# A nanobody against an HPt domain-containing protein

The target is an HPt domain-containing protein from Gammaproteobacteria.

Target sequence: MRTFDLTAALGDRANQPEISRLLVAQLMTSNNEDTRKLRRAQEREQTQELNELAHRLAGMASLIHAHAVERACHQLEIACGESSVRKLADAVDDLVTALGELQCELHDWMTMTAPQGTAKS

Starting nanobody, numbered sequentially along the chain: EVQLVESGGGLVQTGDSLRLSCAASGSAFGGISKAWFRQAPGKQRELVARVGFAGRLTYADFAKVRFTISRDTAKQTVYLQMSSLRPEDTAVYYCAVYDWIWLYWGQGTQVTVSS

Structure prediction before any mutation:
């Protein structure tokens, strides 16, 4: 079972493979950059930046029904309101893990929906 | 540059077992996962098994009982243990390494299962 749903974001256009592939490519690029931002903000103890990142990522996750990412975002927002560096670090680790798993599934989707007849070496 | 080399393929009989290996060479990326895919003639490439970001294992339905994916992180090697092989398992088997943006492929190893 796939952990995301493009129909929620694209409606009927989800049946158009080129449009769906563009969205997935954008998501993968965005997730890569957001993972870097999360790690930088964690390292610099920038709690407000972490909270803002979690909020934005929750919105993305909601649009594609990526529930594990959405839950991890919520937990990070909660941890941002606490005074524990350890709990904040754990919440960032959990979110990065959920994003990494989503990224694997996006890769799999791109591979299994690739246009037929495309030569690759 | 990452290069992947699959080995362990060959011609076997129905019911045999076979172990595929995939060794990574070159520069290591911050790879997030590794997998085996296969492609039979005239078919699309399909996932066989994946070791996910946190070590979570994912198997295609046809592989859940008969195949096992594993990794040796120290050797940067991933394995696919295949048992109870059937003619429909005949395919080129590809190793894949997941980066955040890129998916890297080996050249494949042929597995042929005769009746």

All structures here, and every gain, loss or tie in binding, are computed estimates rather than measurements.

## The three CDR loops

Does glycine in place of the binder's Trp100 raise binding? It doesn't; predicted binding falls sharply. This CDR3 tryptophan lies against the target's Asn32, Thr35, Leu99, Gly100 and Gln103, and hydrogen-bonds to Gln103 through the backbone. With glycine, no reliable complex emerges, probably because the broad ring anchors the loop.

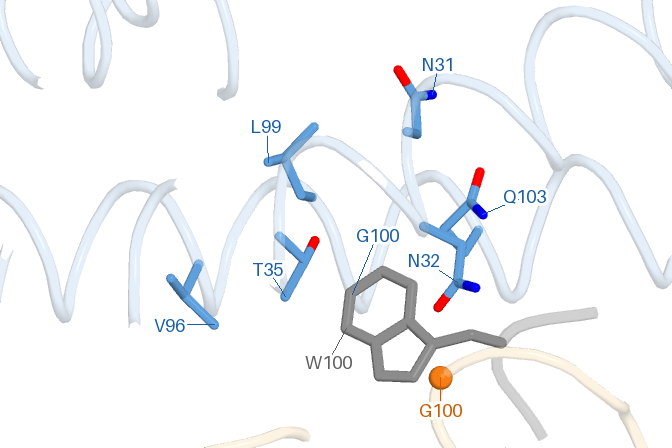
Glycine in place of Trp100 near the target's Asn32, Thr35, Leu99 and Gln103, with the old side chain gray, the new residue orange and target residues blue. Here and below, any dashes link polar atoms that lie close in one sampled model; only those that persist from model to model count as bonds in the text.

Does methionine in place of the binder's Lys34 improve or worsen binding? It worsens the prediction greatly, leaving the placement of the nanobody uncertain. Lys34, in CDR1, has no consistent contact with the target, so contacts do not explain the loss.

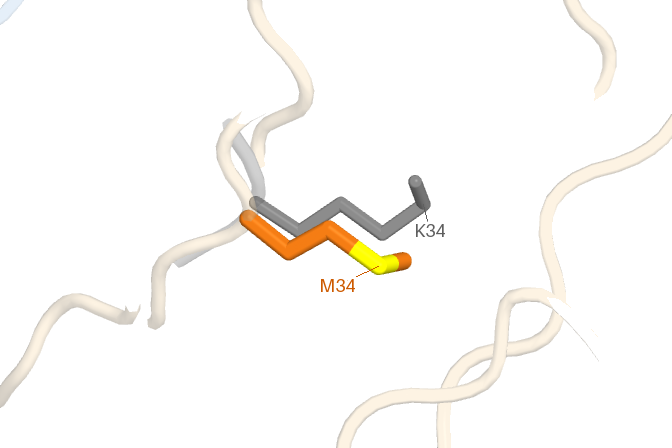
Methionine in place of Lys34, with no target residue close enough to draw.

How is binding affected by serine in place of the binder's Gly52? Very negatively, in the prediction. This CDR2 glycine only grazes the target's Glu101, yet the variant finds no dependable binding position. The site may lack room for a side chain, or need a backbone shape that favors glycine.

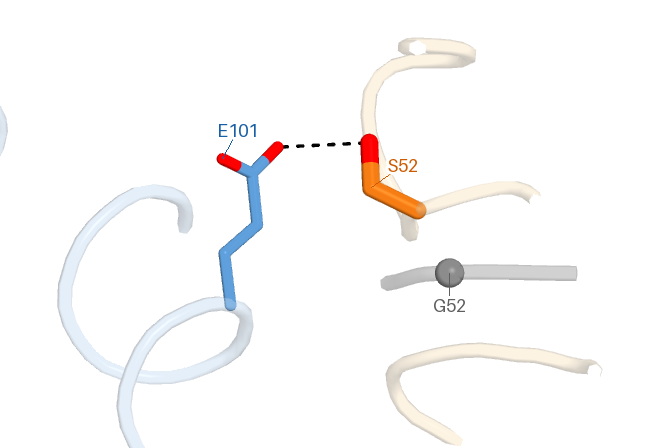
Serine in place of Gly52, beside the target's Glu101.

What is the call on methionine in place of the binder's Asp99: keep, cut or indifferent? Cut; predicted binding is far worse. Asp99 makes a backbone hydrogen bond with the target's His107, while the variant cannot be placed reliably. Methionine could in principle keep such a bond, so the aspartate may instead help shape CDR3.

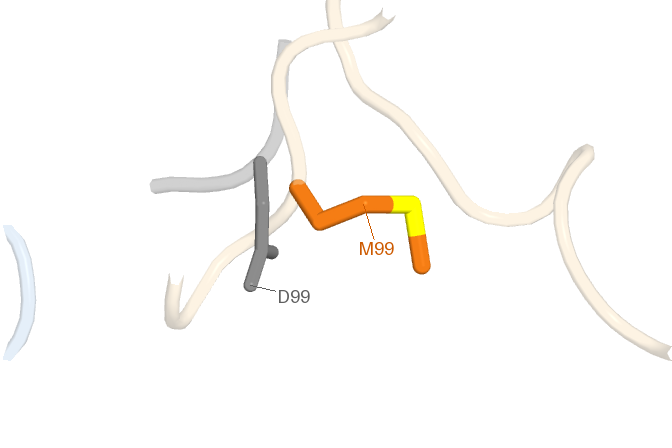
Methionine in place of Asp99, overlaid on the earlier pose, with no target residue near enough to show.

## Along the target helix from Gln103 to Asp108

Is asparagine in place of the binder's Ile32 deleterious? Yes, predicted binding drops. The CDR1 isoleucine rests on the target's Gln103 and Cys104, whereas asparagine holds no lasting contact. The binder's Phe53 also loses touch with the target's Val96 and Thr97. A polar amide seems a poor substitute for this compact hydrocarbon side chain.

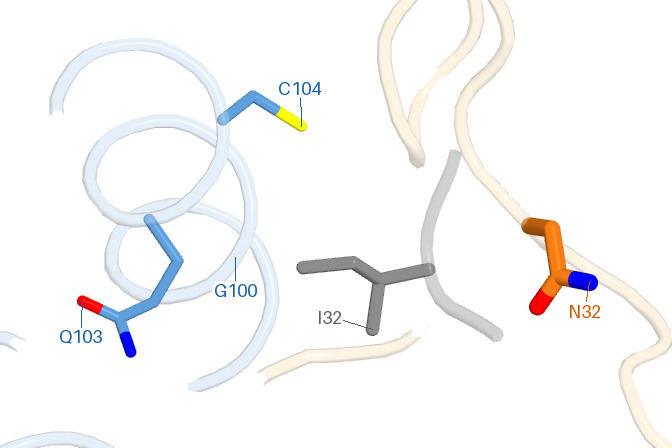
Asparagine in place of Ile32, with the target's Gly100, Gln103 and Cys104.

Would proline in place of the binder's Leu103 make a better design? Probably not; the prediction is much worse. Leucine, in CDR3, leans on the target's His107, and with proline the complex becomes uncertain. Proline likely lacks the reach to cover the histidine ring, and it also constrains the backbone.

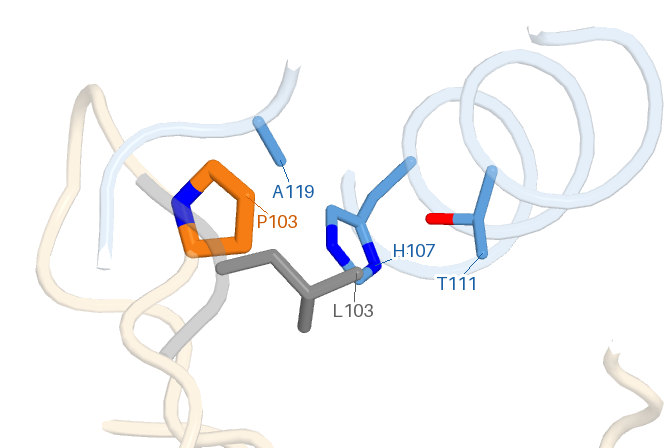
Proline in place of Leu103, near the target's His107 and Thr111.

Does leucine in place of the binder's Ile32 raise binding? It doesn't; it lowers predicted binding steeply. Isoleucine's fit against the target's Gln103 and Cys104 gives way to no clear arrangement. The two side chains match in size and hydrophobicity, which suggests that isoleucine's branch next to the backbone matters.

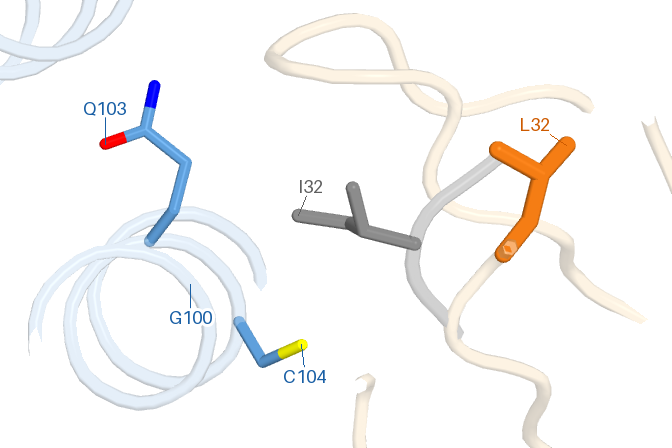
Leucine in place of Ile32, overlaid on the earlier pose, with the target's Gly100, Gln103 and Cys104.

Does tyrosine in place of the binder's Ile32 improve or worsen binding? It is predicted to worsen it severely, with no trustworthy complex. The ring may be too bulky for the space by the target's Gln103 and Cys104. Together with asparagine and leucine, this points to a need for isoleucine's particular shape.

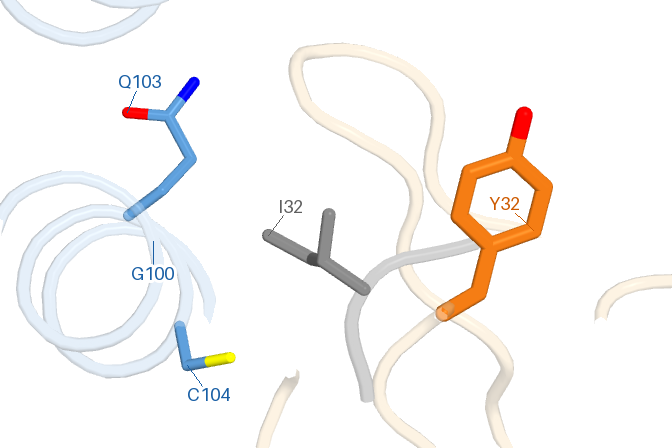
Tyrosine in place of Ile32, facing the target's Gly100, Gln103 and Cys104.

How is binding affected by asparagine in place of the binder's Tyr98? Negatively, and by a wide predicted margin. This CDR3 tyrosine spans the target's Cys104, His107 and Asp108 and hydrogen-bonds to Asp108. Asparagine yields no settled position; it can form hydrogen bonds, but is probably too short to cover this stretch.

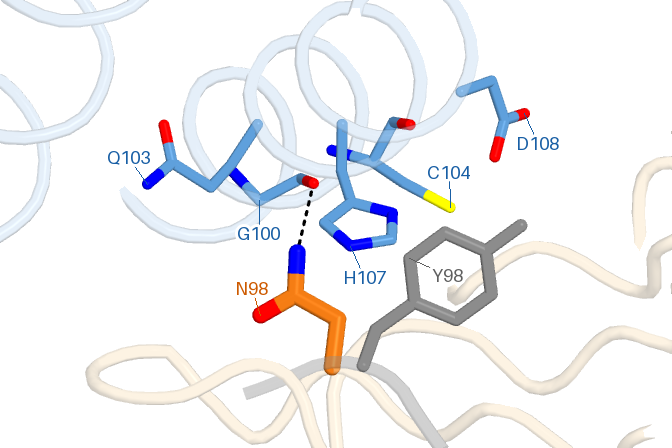
Asparagine in place of Tyr98, with the target's Cys104, His107 and Asp108.

## CDR2 and the base of CDR3

Should tyrosine in place of the binder's Thr58 be kept, cut or met with indifference? Indifference; predicted binding is about flat. Threonine, in CDR2, has no regular contact, while tyrosine reaches the target's Glu101 and hydrogen-bonds to it. The new bond may only repay the cost of displacing water from the carboxylate. The incumbent, the best design so far, remains the starting nanobody.

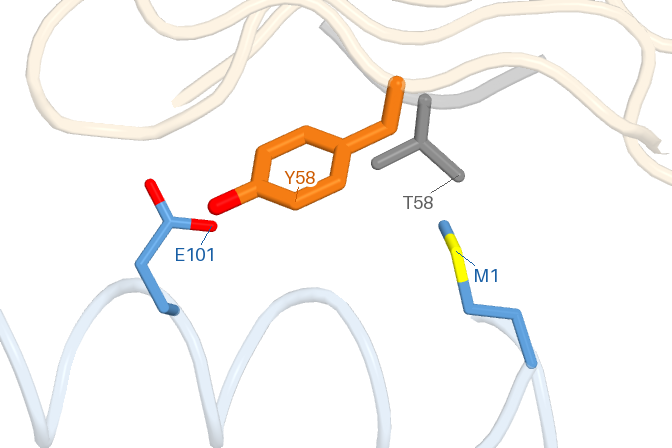
Tyrosine in place of Thr58, with the target's Met1 and Glu101.

Is leucine in place of the binder's Tyr98 deleterious? Yes, strongly so in the prediction, and no convincing complex forms. Leucine offers neither a flat ring for the target's Cys104 and His107 nor a hydroxyl for Asp108. Since asparagine also loses, the site seems to need reach and polarity together.

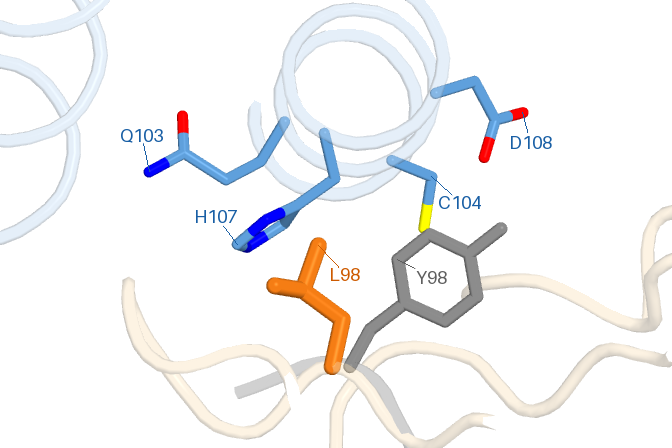
Leucine in place of Tyr98, overlaid on the earlier pose, with the target's Cys104, His107 and Asp108.

Would proline in place of the binder's Phe53 make a better design? Probably, yes; predicted binding improves. Phenylalanine, in CDR2, lies over the target's Val96, Thr97 and Gly100. Proline gives up the first two, keeps Gly100 and adds Glu101, while the binder's Ile32 now reaches Gly100 too. The small, rigid ring may let both loops sit closer where the target's glycine leaves the helix surface open. This variant becomes the incumbent, and later rounds carry Pro53.

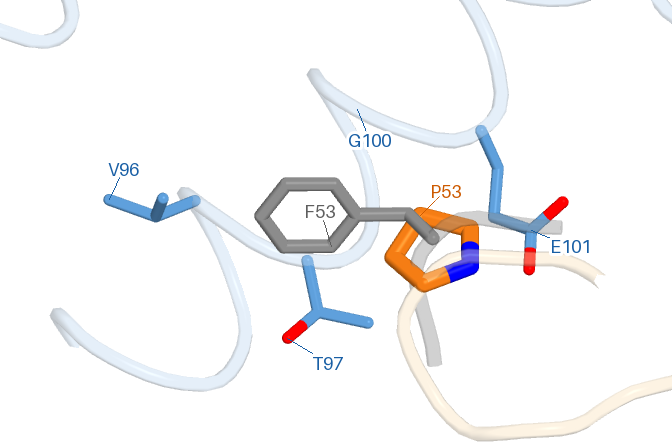
Proline in place of Phe53, with the target's Val96, Thr97, Gly100 and Glu101.

## The loops around the target's Gly100

With Pro53 present, does glycine in place of the binder's Trp100 raise binding? It doesn't; predicted binding again falls far, with no reliable complex. In the incumbent, tryptophan still covers the target's Asn32, Thr35, Leu99, Gly100 and Gln103, and the gain in CDR2 apparently cannot make up for losing it.

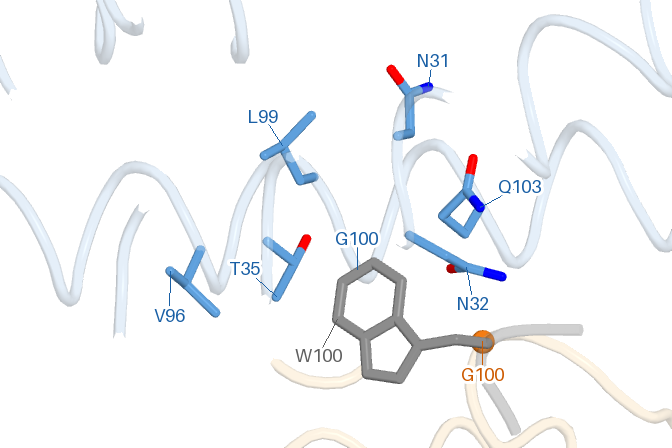
Glycine in place of Trp100, near the target's Asn32, Thr35, Leu99 and Gln103.

Does aspartate in place of the binder's Gly52 improve or worsen binding? It worsens the prediction markedly. Glycine's light touch on the target's Glu101 is replaced by an uncertain complex. Like charges could repel here, but neutral serine also loses, so crowding or backbone strain is the likelier shared cause.

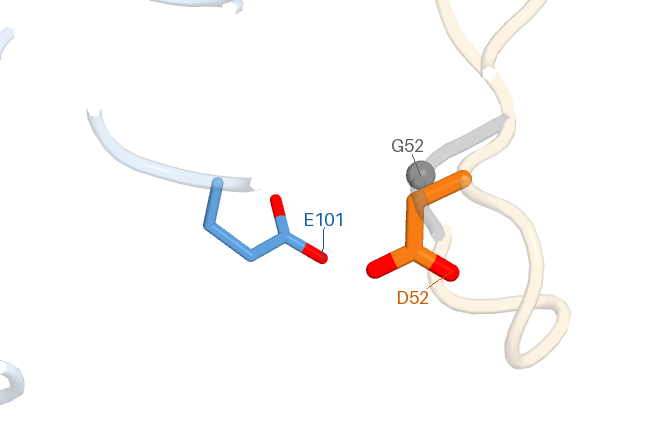
Aspartate in place of Gly52, overlaid on the earlier pose, beside the target's Glu101.

How is binding affected by lysine in place of the binder's Trp100? Very negatively, as computed, with no clear placement. Lysine is long but narrow and charged, and presumably cannot match the ring's coverage of an uncharged patch running from the target's Asn32 and Thr35 to Leu99 and Gln103.

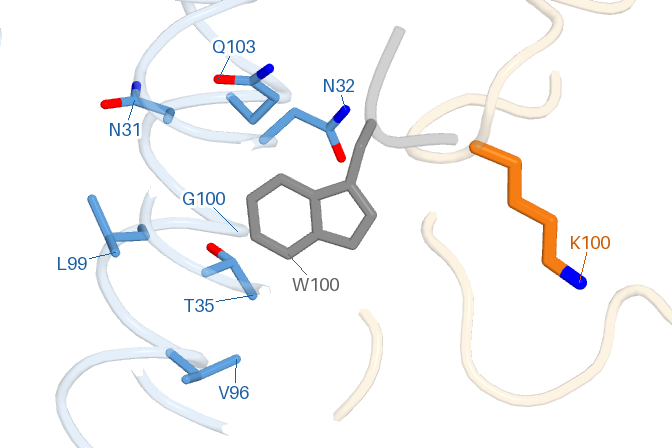
Lysine in place of Trp100, overlaid on the earlier pose, with the target's Asn32, Thr35, Leu99 and Gln103.

What is the call on threonine in place of the binder's Ser33? Cut; predicted binding is much poorer. This CDR1 serine just brushes the target's Cys104, and the variant has no dependable position. So slight a contact explains little, though the extra methyl group might crowd the loop.

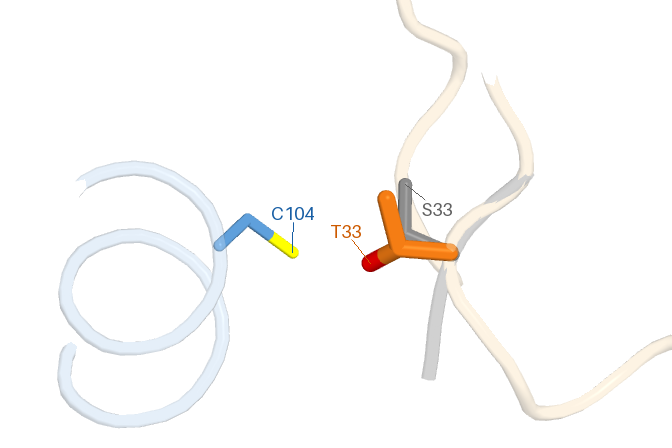
Threonine in place of Ser33, overlaid on the earlier pose, beside the target's Cys104.

## Along CDR3

Is leucine in place of the binder's Trp100 deleterious? Yes, the predicted loss is large and the complex uncertain. Leucine keeps hydrophobic character, yet fares badly, as glycine and lysine do. Tryptophan's breadth is probably what lets it bridge the target helix bearing Asn32 and Thr35 and the one bearing Leu99 and Gln103.

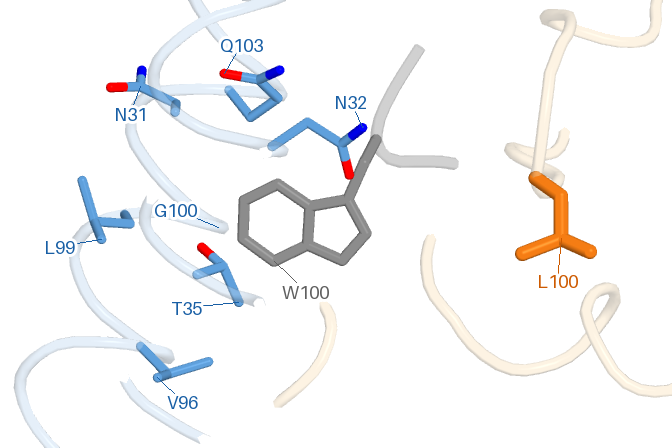
Leucine in place of Trp100, overlaid on the earlier pose, with the target's Asn32, Thr35, Leu99 and Gln103.

Would alanine in place of the binder's Leu103 make a better design? Probably not; predicted binding is far weaker, with no reliable placement. Alanine lacks proline's backbone constraint and still loses, suggesting that leucine's reach to the target's His107 is what both replacements miss.

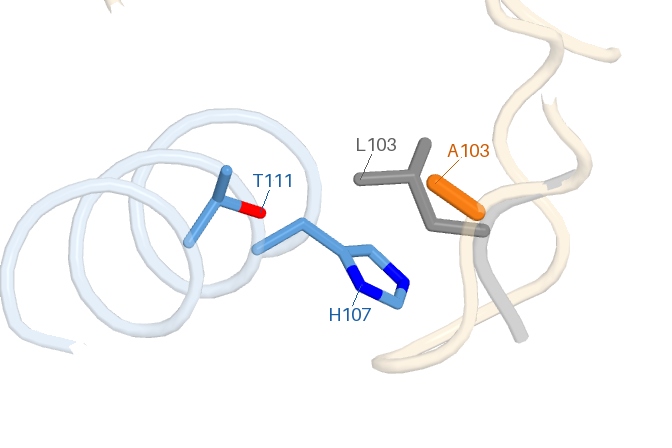
Alanine in place of Leu103, near the target's His107 and Thr111.

Does asparagine in place of the binder's Trp102 raise binding? It does, in the prediction. Both residues only skim the target's His107, so contacts do not account for the gain. A small polar side chain may suit this CDR3 position better than a large, little-used ring. This variant becomes the incumbent.

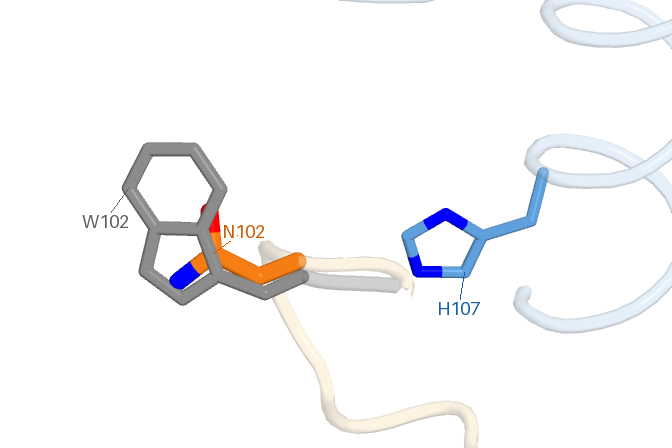
Asparagine in place of Trp102, beside the target's His107.

## The whole interface

The best design overall carries proline in place of Phe53 and asparagine in place of Trp102. Its predicted binding is far better than the starting nanobody's, with moderate confidence in the modelled interface.

Final sequence: EVQLVESGGGLVQTGDSLRLSCAASGSAFGGISKAWFRQAPGKQRELVARVGPAGRLTYADFAKVRFTISRDTAKQTVYLQMSSLRPEDTAVYYCAVYDWINLYWGQGTQVTVSS

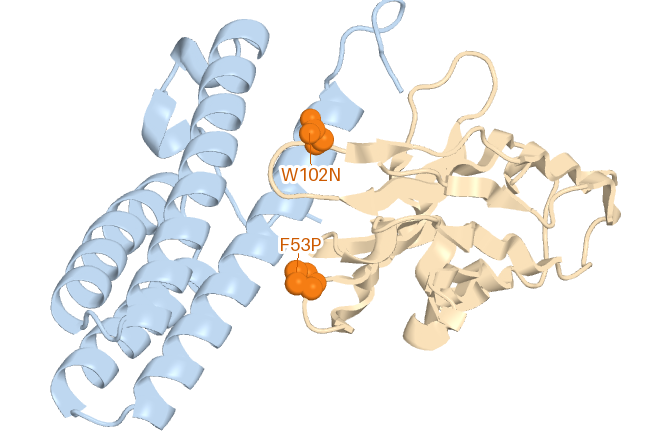
The final complex, with the target pale blue, the binder pale orange and the side chains of Pro53 and Asn102 as orange spheres.

The predictions favor a binder that follows the target helix from Gly100 to Met112. At its center, they favor the binder's Trp100 bridging to the neighboring helix, Tyr98 supplying a ring and a hydrogen bond to the target's Asp108, Ile32 fitting against the target's Gln103 and Cys104, and Leu103 covering the target's His107. At the edges, compact rigid proline is preferred to phenylalanine at binder position 53, and small polar asparagine to tryptophan at 102.

Other modelled contacts go untested: the binder's Arg50 forms a salt bridge with the target's Asp108, Ile101 meets the target's Asn32, Phe37 and Trp105 rest on the target's Thr111, and Gln44 hydrogen-bonds to the backbone of the target's Met112.

The predictions argue against shrinking or reshaping the central side chains, adding bulk at the binder's Gly52 or Ser33, or assuming that its Lys34 and Asp99 side chains are dispensable. They also show no clear reward for an extra hydrogen bond from binder position 58 to the target's Glu101.